The target is an AraC family transcriptional regulator from Paucidesulfovibrio, possibly just one domain of it.

Target sequence: MEIEIKEISPIRVAYMRHVGPYTEVDSVWNQLCAWAGSNGIIGPETRFYGVCHDDPQITPPDKIRYDACMNVPPSVMPNGAVGIQEVFGGKWGMYRHLGPFENLEDSYIRIMGEWLPSSGCELRDGPSVEIYLTDPKHTPAEQLVTEVYFPLV

Starting minibinder sequence: GIIIEVVVVLNAANGGPYILDSPHTISEDGKTLTIDLPPSDEDELVFVNLFLDDGTQVFAQFIVEADPEKDVEVIIELEDGEPPKVILRR

Every structure and outcome described here was predicted by computer, and none was measured in a laboratory.

## Mutant 1: Q57E

The modelled interface deteriorated with Q57E, on the binder's sixth strand. Glutamine had only grazed target G40 and I42. Glutamate rested against G40, while binder N49 moved its hydrogen bond from the backbone of target I42 to that of G37. A negative charge may be unwelcome beside these backbone carbonyls. The starting design was kept.

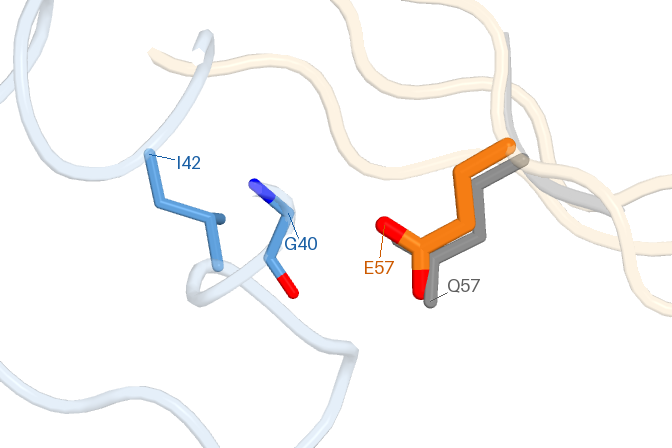
Q57E beside target G40 and I42, with the old side chain gray, the new one orange and target residues blue. Dashes in these pictures mark polar contacts in a single prediction; the description keeps to bonds found in a majority of the models.

## Mutant 2: N11Y, Y18F, S40D

Together, N11Y, Y18F and S40D made the modelled interface worse than the start. On the first strand, binder N11 had hydrogen-bonded to target N30 and K137, whereas the larger tyrosine reached target D26 and W29. Binder F18 preserved the packing on target L133, T134 and D135, and position 40 stayed peripheral. No single mutation could be blamed.

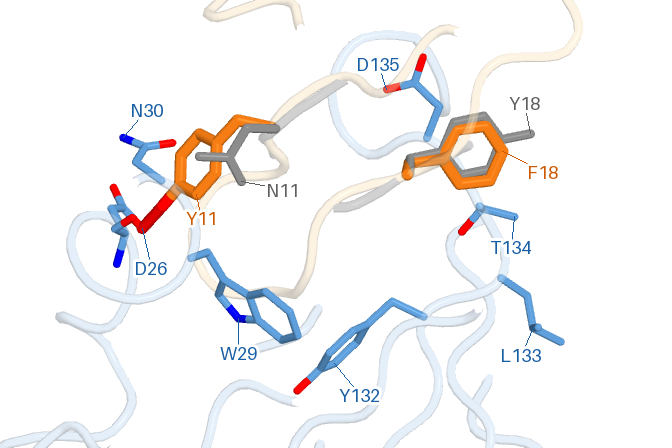
N11Y and Y18F with target D26, W29, N30 and Y132 through D135.

## Mutant 3: G16P

G16P improved the modelled interface. Glycine, on the binder's second strand, had scarcely reached target W29 and Y132. Proline packed against both and against F101. Its ring probably supplied the nonpolar surface that this aromatic cluster lacked, and it may also have stiffened the binder's backbone. This mutant became the best design so far.

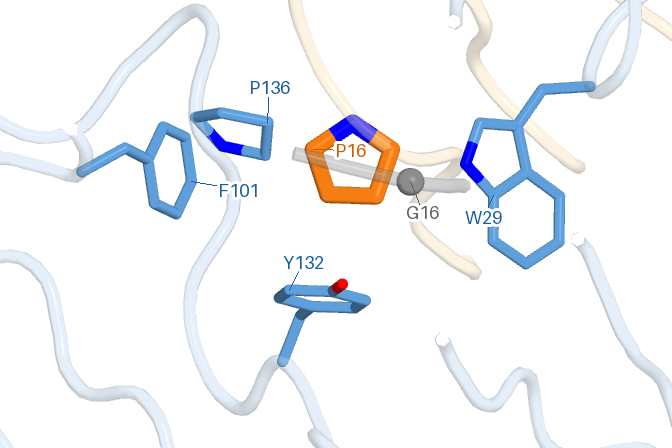
G16P among target W29, F101, Y132 and P136.

## Mutant 4: V9H, Y18H, S40T

With V9H, Y18H and S40T, the modelled interface deteriorated sharply. Binder V9 had lain against target I42 and F48; histidine kept I42 but exchanged F48 for C33. Binder H18 retained the tyrosine's partners, and T40 remained marginal. A polar ring in a hydrophobic patch was a plausible cause, though it was not tested alone.

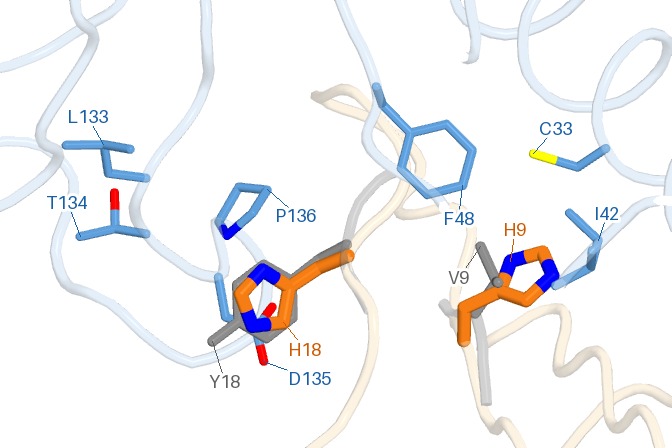
V9H and Y18H near target C33, I42, F48 and L133 through P136.

## Mutant 5: N11S, L45E

N11S and L45E left the modelled interface essentially unchanged. Binder N11 had been hydrogen-bonding to target N30 and the W29 backbone, and binder L45 had packed on N30. Both replacements made only glancing contact, which suggested that the original interactions contributed little. The G16P design remained the best so far.

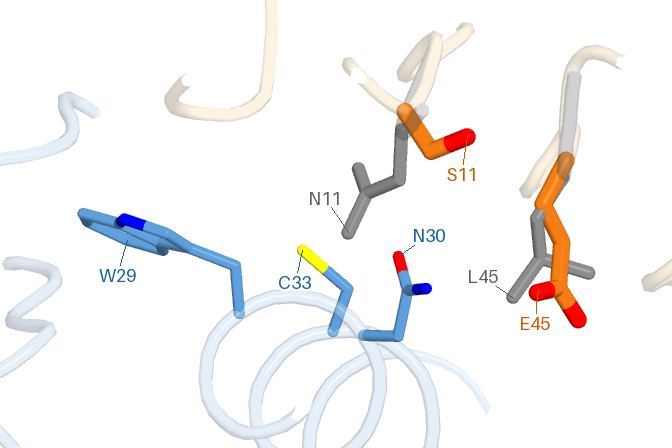
N11S and L45E facing target W29, N30 and C33.

## Mutant 6: L10Q, Y18A, Q61K

The combination of L10Q, Y18A and Q61K gave a poorer modelled interface. Binder positions 10 and 61 hardly met the target before or after. The clearest change was at binder position 18, where tyrosine had covered target T134 and D135 but alanine reached only D135. Removing the ring may have cost useful packing.

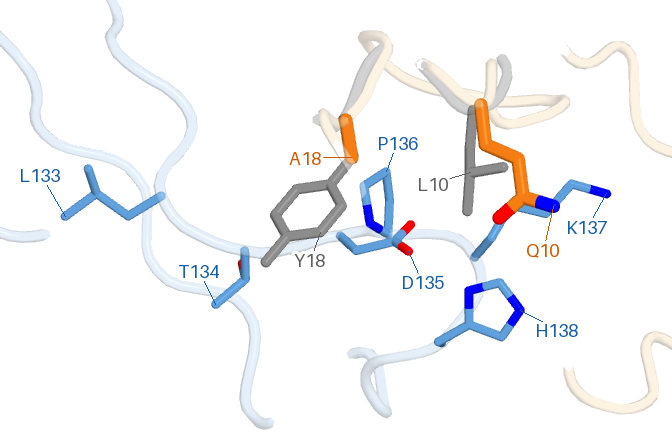
L10Q and Y18A along the target loop from L133 to H138.

## Mutant 7: E5T, N11V, P38L

The modelled interface also worsened under E5T, N11V and P38L. Binder T5 still touched target P44, and binder L38 still touched target H138. Valine at position 11 gave up the hydrogen bonds to target W29 and N30 and simply packed on N30. Since serine had lost those bonds without evident harm, the contacts did not explain the decline well.

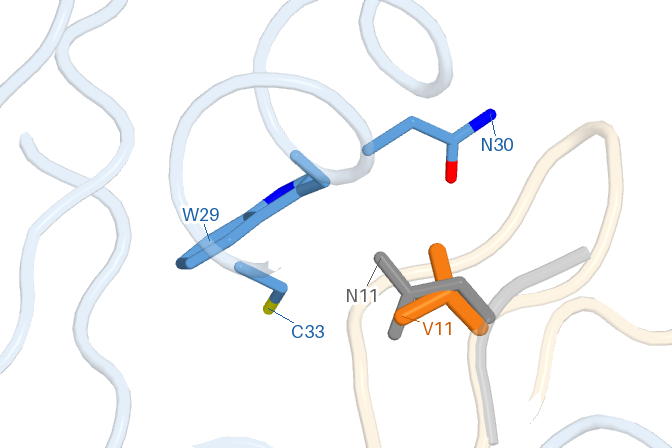
N11V next to target W29, N30 and C33.

## Mutant 8: I19V, E42Q, Q61N

A large deterioration in the modelled interface followed I19V, E42Q and Q61N. Shortening binder I19 preserved contact with target F48 but lost T46. Neutralizing binder E42 removed a salt bridge to target K137, and N61 lost a faint contact with target A34. Binder L45 and Q57 also let go of target N30 and G40, respectively, so the damage could not be traced to one site.

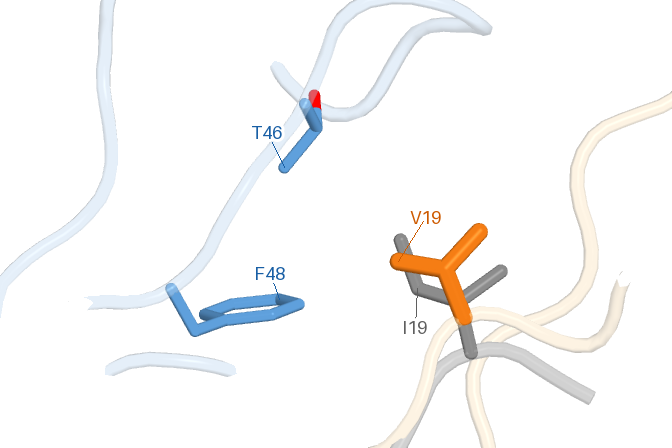
I19V beside target T46 and F48.

## Mutant 9: N11V, E42R

N11V and E42R improved the modelled interface greatly. This time binder V11 traded the asparagine's hydrogen bonds for packing across target D26, W29 and N30. In the loops, binder N14 gained contact with target T23 and a backbone hydrogen bond to D26. R42 had no stable partner, so the salt bridge to target K137 was evidently dispensable here.

Valine suits a strand and offers a compact nonpolar surface, but it had also appeared in the poorer mutant 7, so the credit belonged to the pair. Both mutations were carried into the new best design so far.

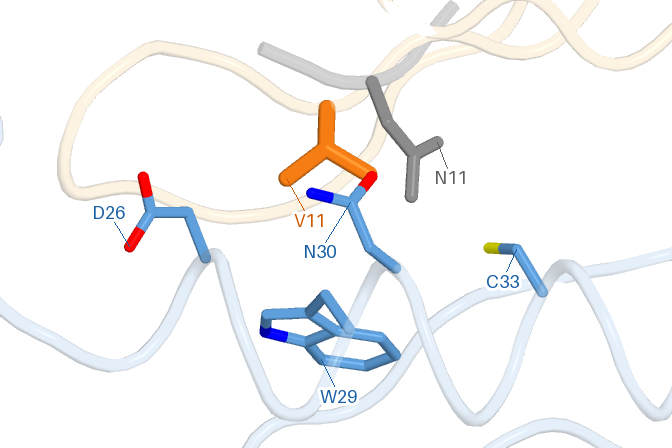
N11V against target D26, W29, N30 and C33.

## Mutant 10: N14G, D21N

N14G with D21N set the modelled interface back. Binder G14 kept the backbone hydrogen bond to target D26 but had no side chain to lay against T23. Binder D21 had packed on target D135 and bonded to it through the backbone, despite their like charges. Asparagine removed the repulsion but nearly lost the contact too.

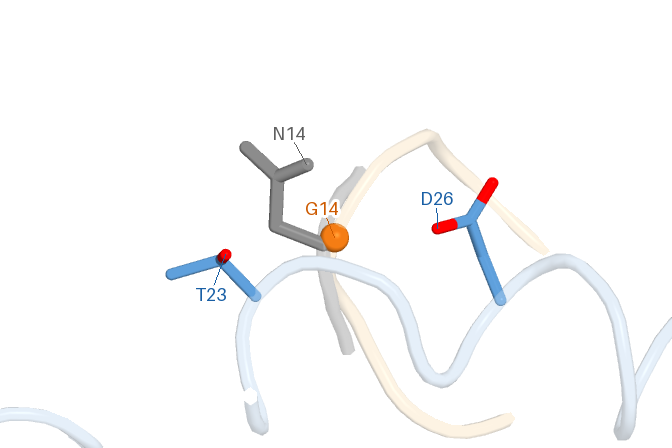
N14G near target T23 and D26.

## Mutant 11: A13E, N14G, S22A

The modelled interface deteriorated severely with A13E, N14G and S22A, all in binder loops. Position 13 still only brushed target D26. G14 lost both the T23 packing and the D26 hydrogen bond, and A22 could not make the serine's hydrogen bond to target H138. Binder V11 also came away from target D26, W29 and N30, suggesting that the disturbance had spread along the chain.

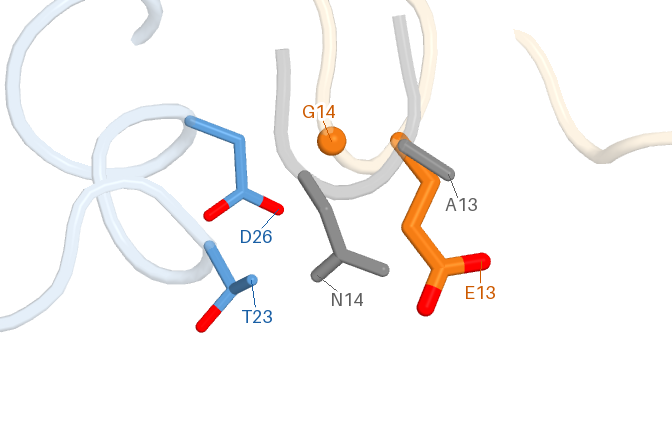
A13E and N14G near target T23 and D26.

## Mutant 12: A13E, N14G

A13E and N14G, with S22 retained, still worsened the modelled interface, though less severely. Binder E13 remained marginal, and G14 held its bond to target D26 while again losing T23. The milder decline implied that S22 helped in this setting. Every mutant containing N14G had fared worse, perhaps through lost packing or a floppier loop, although N14G never appeared alone.

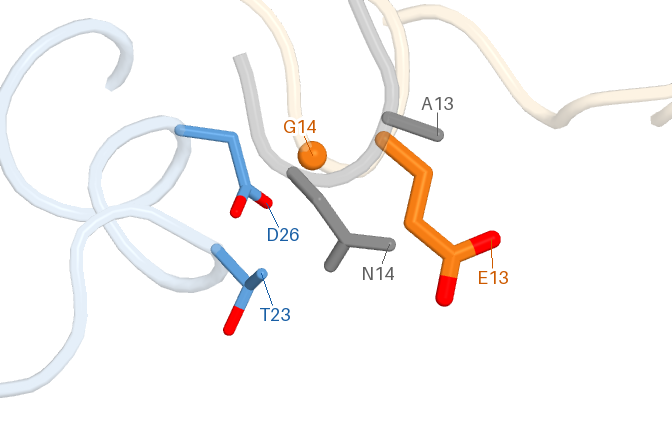
A13E and N14G with target T23 and D26.

## Mutant 13: P17M

P17M alone caused a steep deterioration in the modelled interface. On the second strand, binder P17 had nestled against target W29, C33 and F48. With methionine, the binder could not be placed reliably, so no new contacts could be read. Hydrophobicity was apparently insufficient, and the site probably needed proline's compact shape or its backbone constraint.

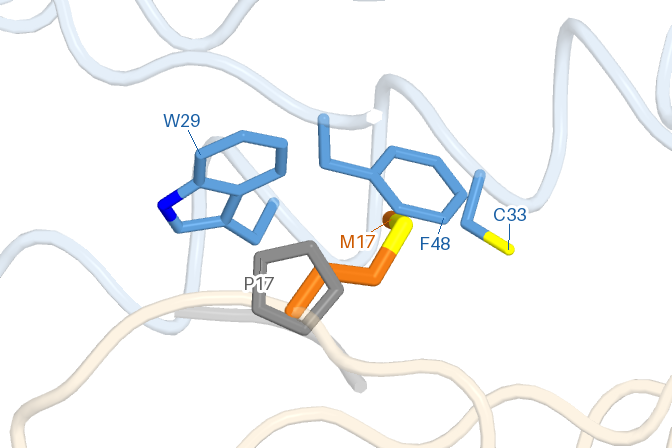
P17M at target W29, C33 and F48.

## Mutant 14: A13E, S22A, L45N

The modelled interface improved with A13E, S22A and L45N. On the fifth strand, binder N45 formed a hydrogen bond to target N30, where leucine had only packed; two amides make natural partners. E13 stayed at the fringe and A22 again lost target H138, while binder L10 and S40 gained contacts with target K137.

Compared with mutant 11, this design both retained N14 and added N45, so either could have mattered. All three mutations joined the best design so far.

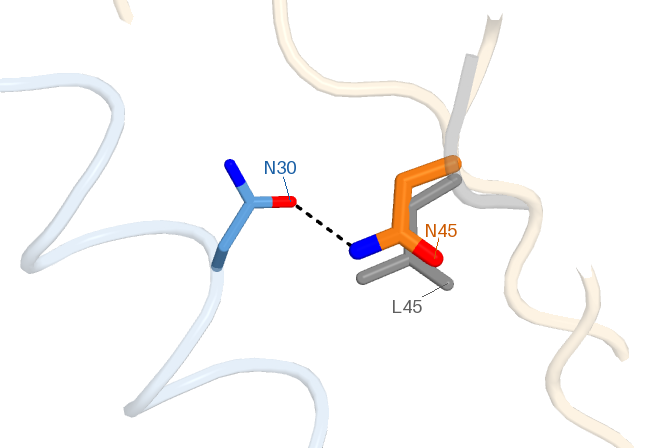
L45N beside target N30.

## Mutant 15: P16G

Reverting the earlier proline with P16G made the modelled interface worse. Binder P16 had packed on target W29, F101 and Y132, whereas glycine only skimmed W29 and Y132. Binder P17 also lost target C33, and binder N14 lost its bond to target D26. Proline had thus outperformed glycine in two backgrounds, and it stayed.

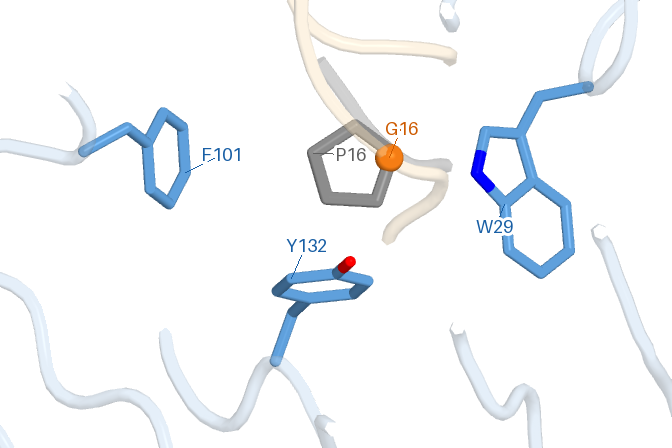
P16G among target W29, F101 and Y132.

## Mutant 16: A12M, F47R

With A12M and F47R, the modelled interface deteriorated drastically. Binder A12 had lightly touched target D26 and P136, and F47 had covered target N30, C33 and A34 on a helix. The mutant yielded no trustworthy placement. Arginine may have put a charge on a largely nonpolar surface, or methionine may have crowded its site.

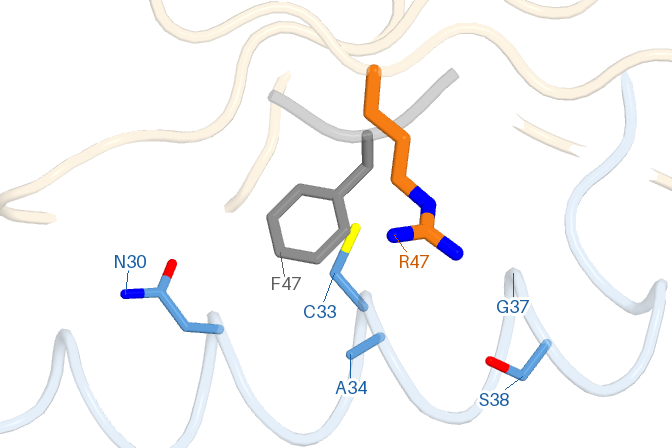
F47R near target N30, C33, A34, G37 and S38.

## What the predictions favor

The overall best was mutant 14, whose modelled interface was confidently predicted and far better than the start. It carried N11V, A13E, G16P, S22A, E42R and L45N.

Final sequence: GIIIEVVVVLVAENGPPYILDAPHTISEDGKTLTIDLPPSDRDENVFVNLFLDDGTQVFAQFIVEADPEKDVEVIIELEDGEPPKVILRR

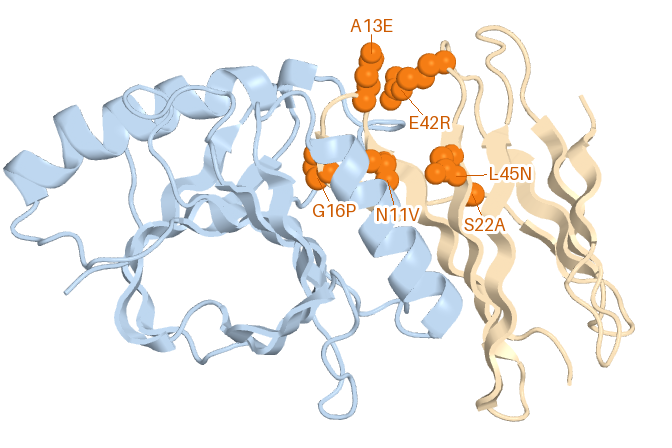
The whole final complex, with the target pale blue, the binder pale orange and side chains that differ from the start as orange spheres.

The predictions favored compact nonpolar side chains around target W29. The firmest evidence was for binder P16, against target W29, F101 and Y132, and binder P17, against target W29, C33 and F48. Binder V9 on target F48, V11 on target D26, W29 and N30, and F47 on target N30, C33 and A34 extended this core, though their roles were inferred from combined mutations.

Around the core, the predictions favored an aromatic residue at binder position 18 along the target's D135 to K137 loop, and neutral amides at binder positions 14, 45 and 57, facing target T23 and D26, N30, and G40, respectively. Binder V7, F51 and F59 covered target G37, S38 and I42 through P44 but were never varied.

The clearest things to avoid were glycine at binder position 16, methionine at 17 and glutamate at 57. Glycine at 14, histidine at 9, and methionine at 12 with arginine at 47 were also suspect. Overall, the predictions favored close shape matching in the nonpolar core over preserving every hydrogen bond or salt bridge.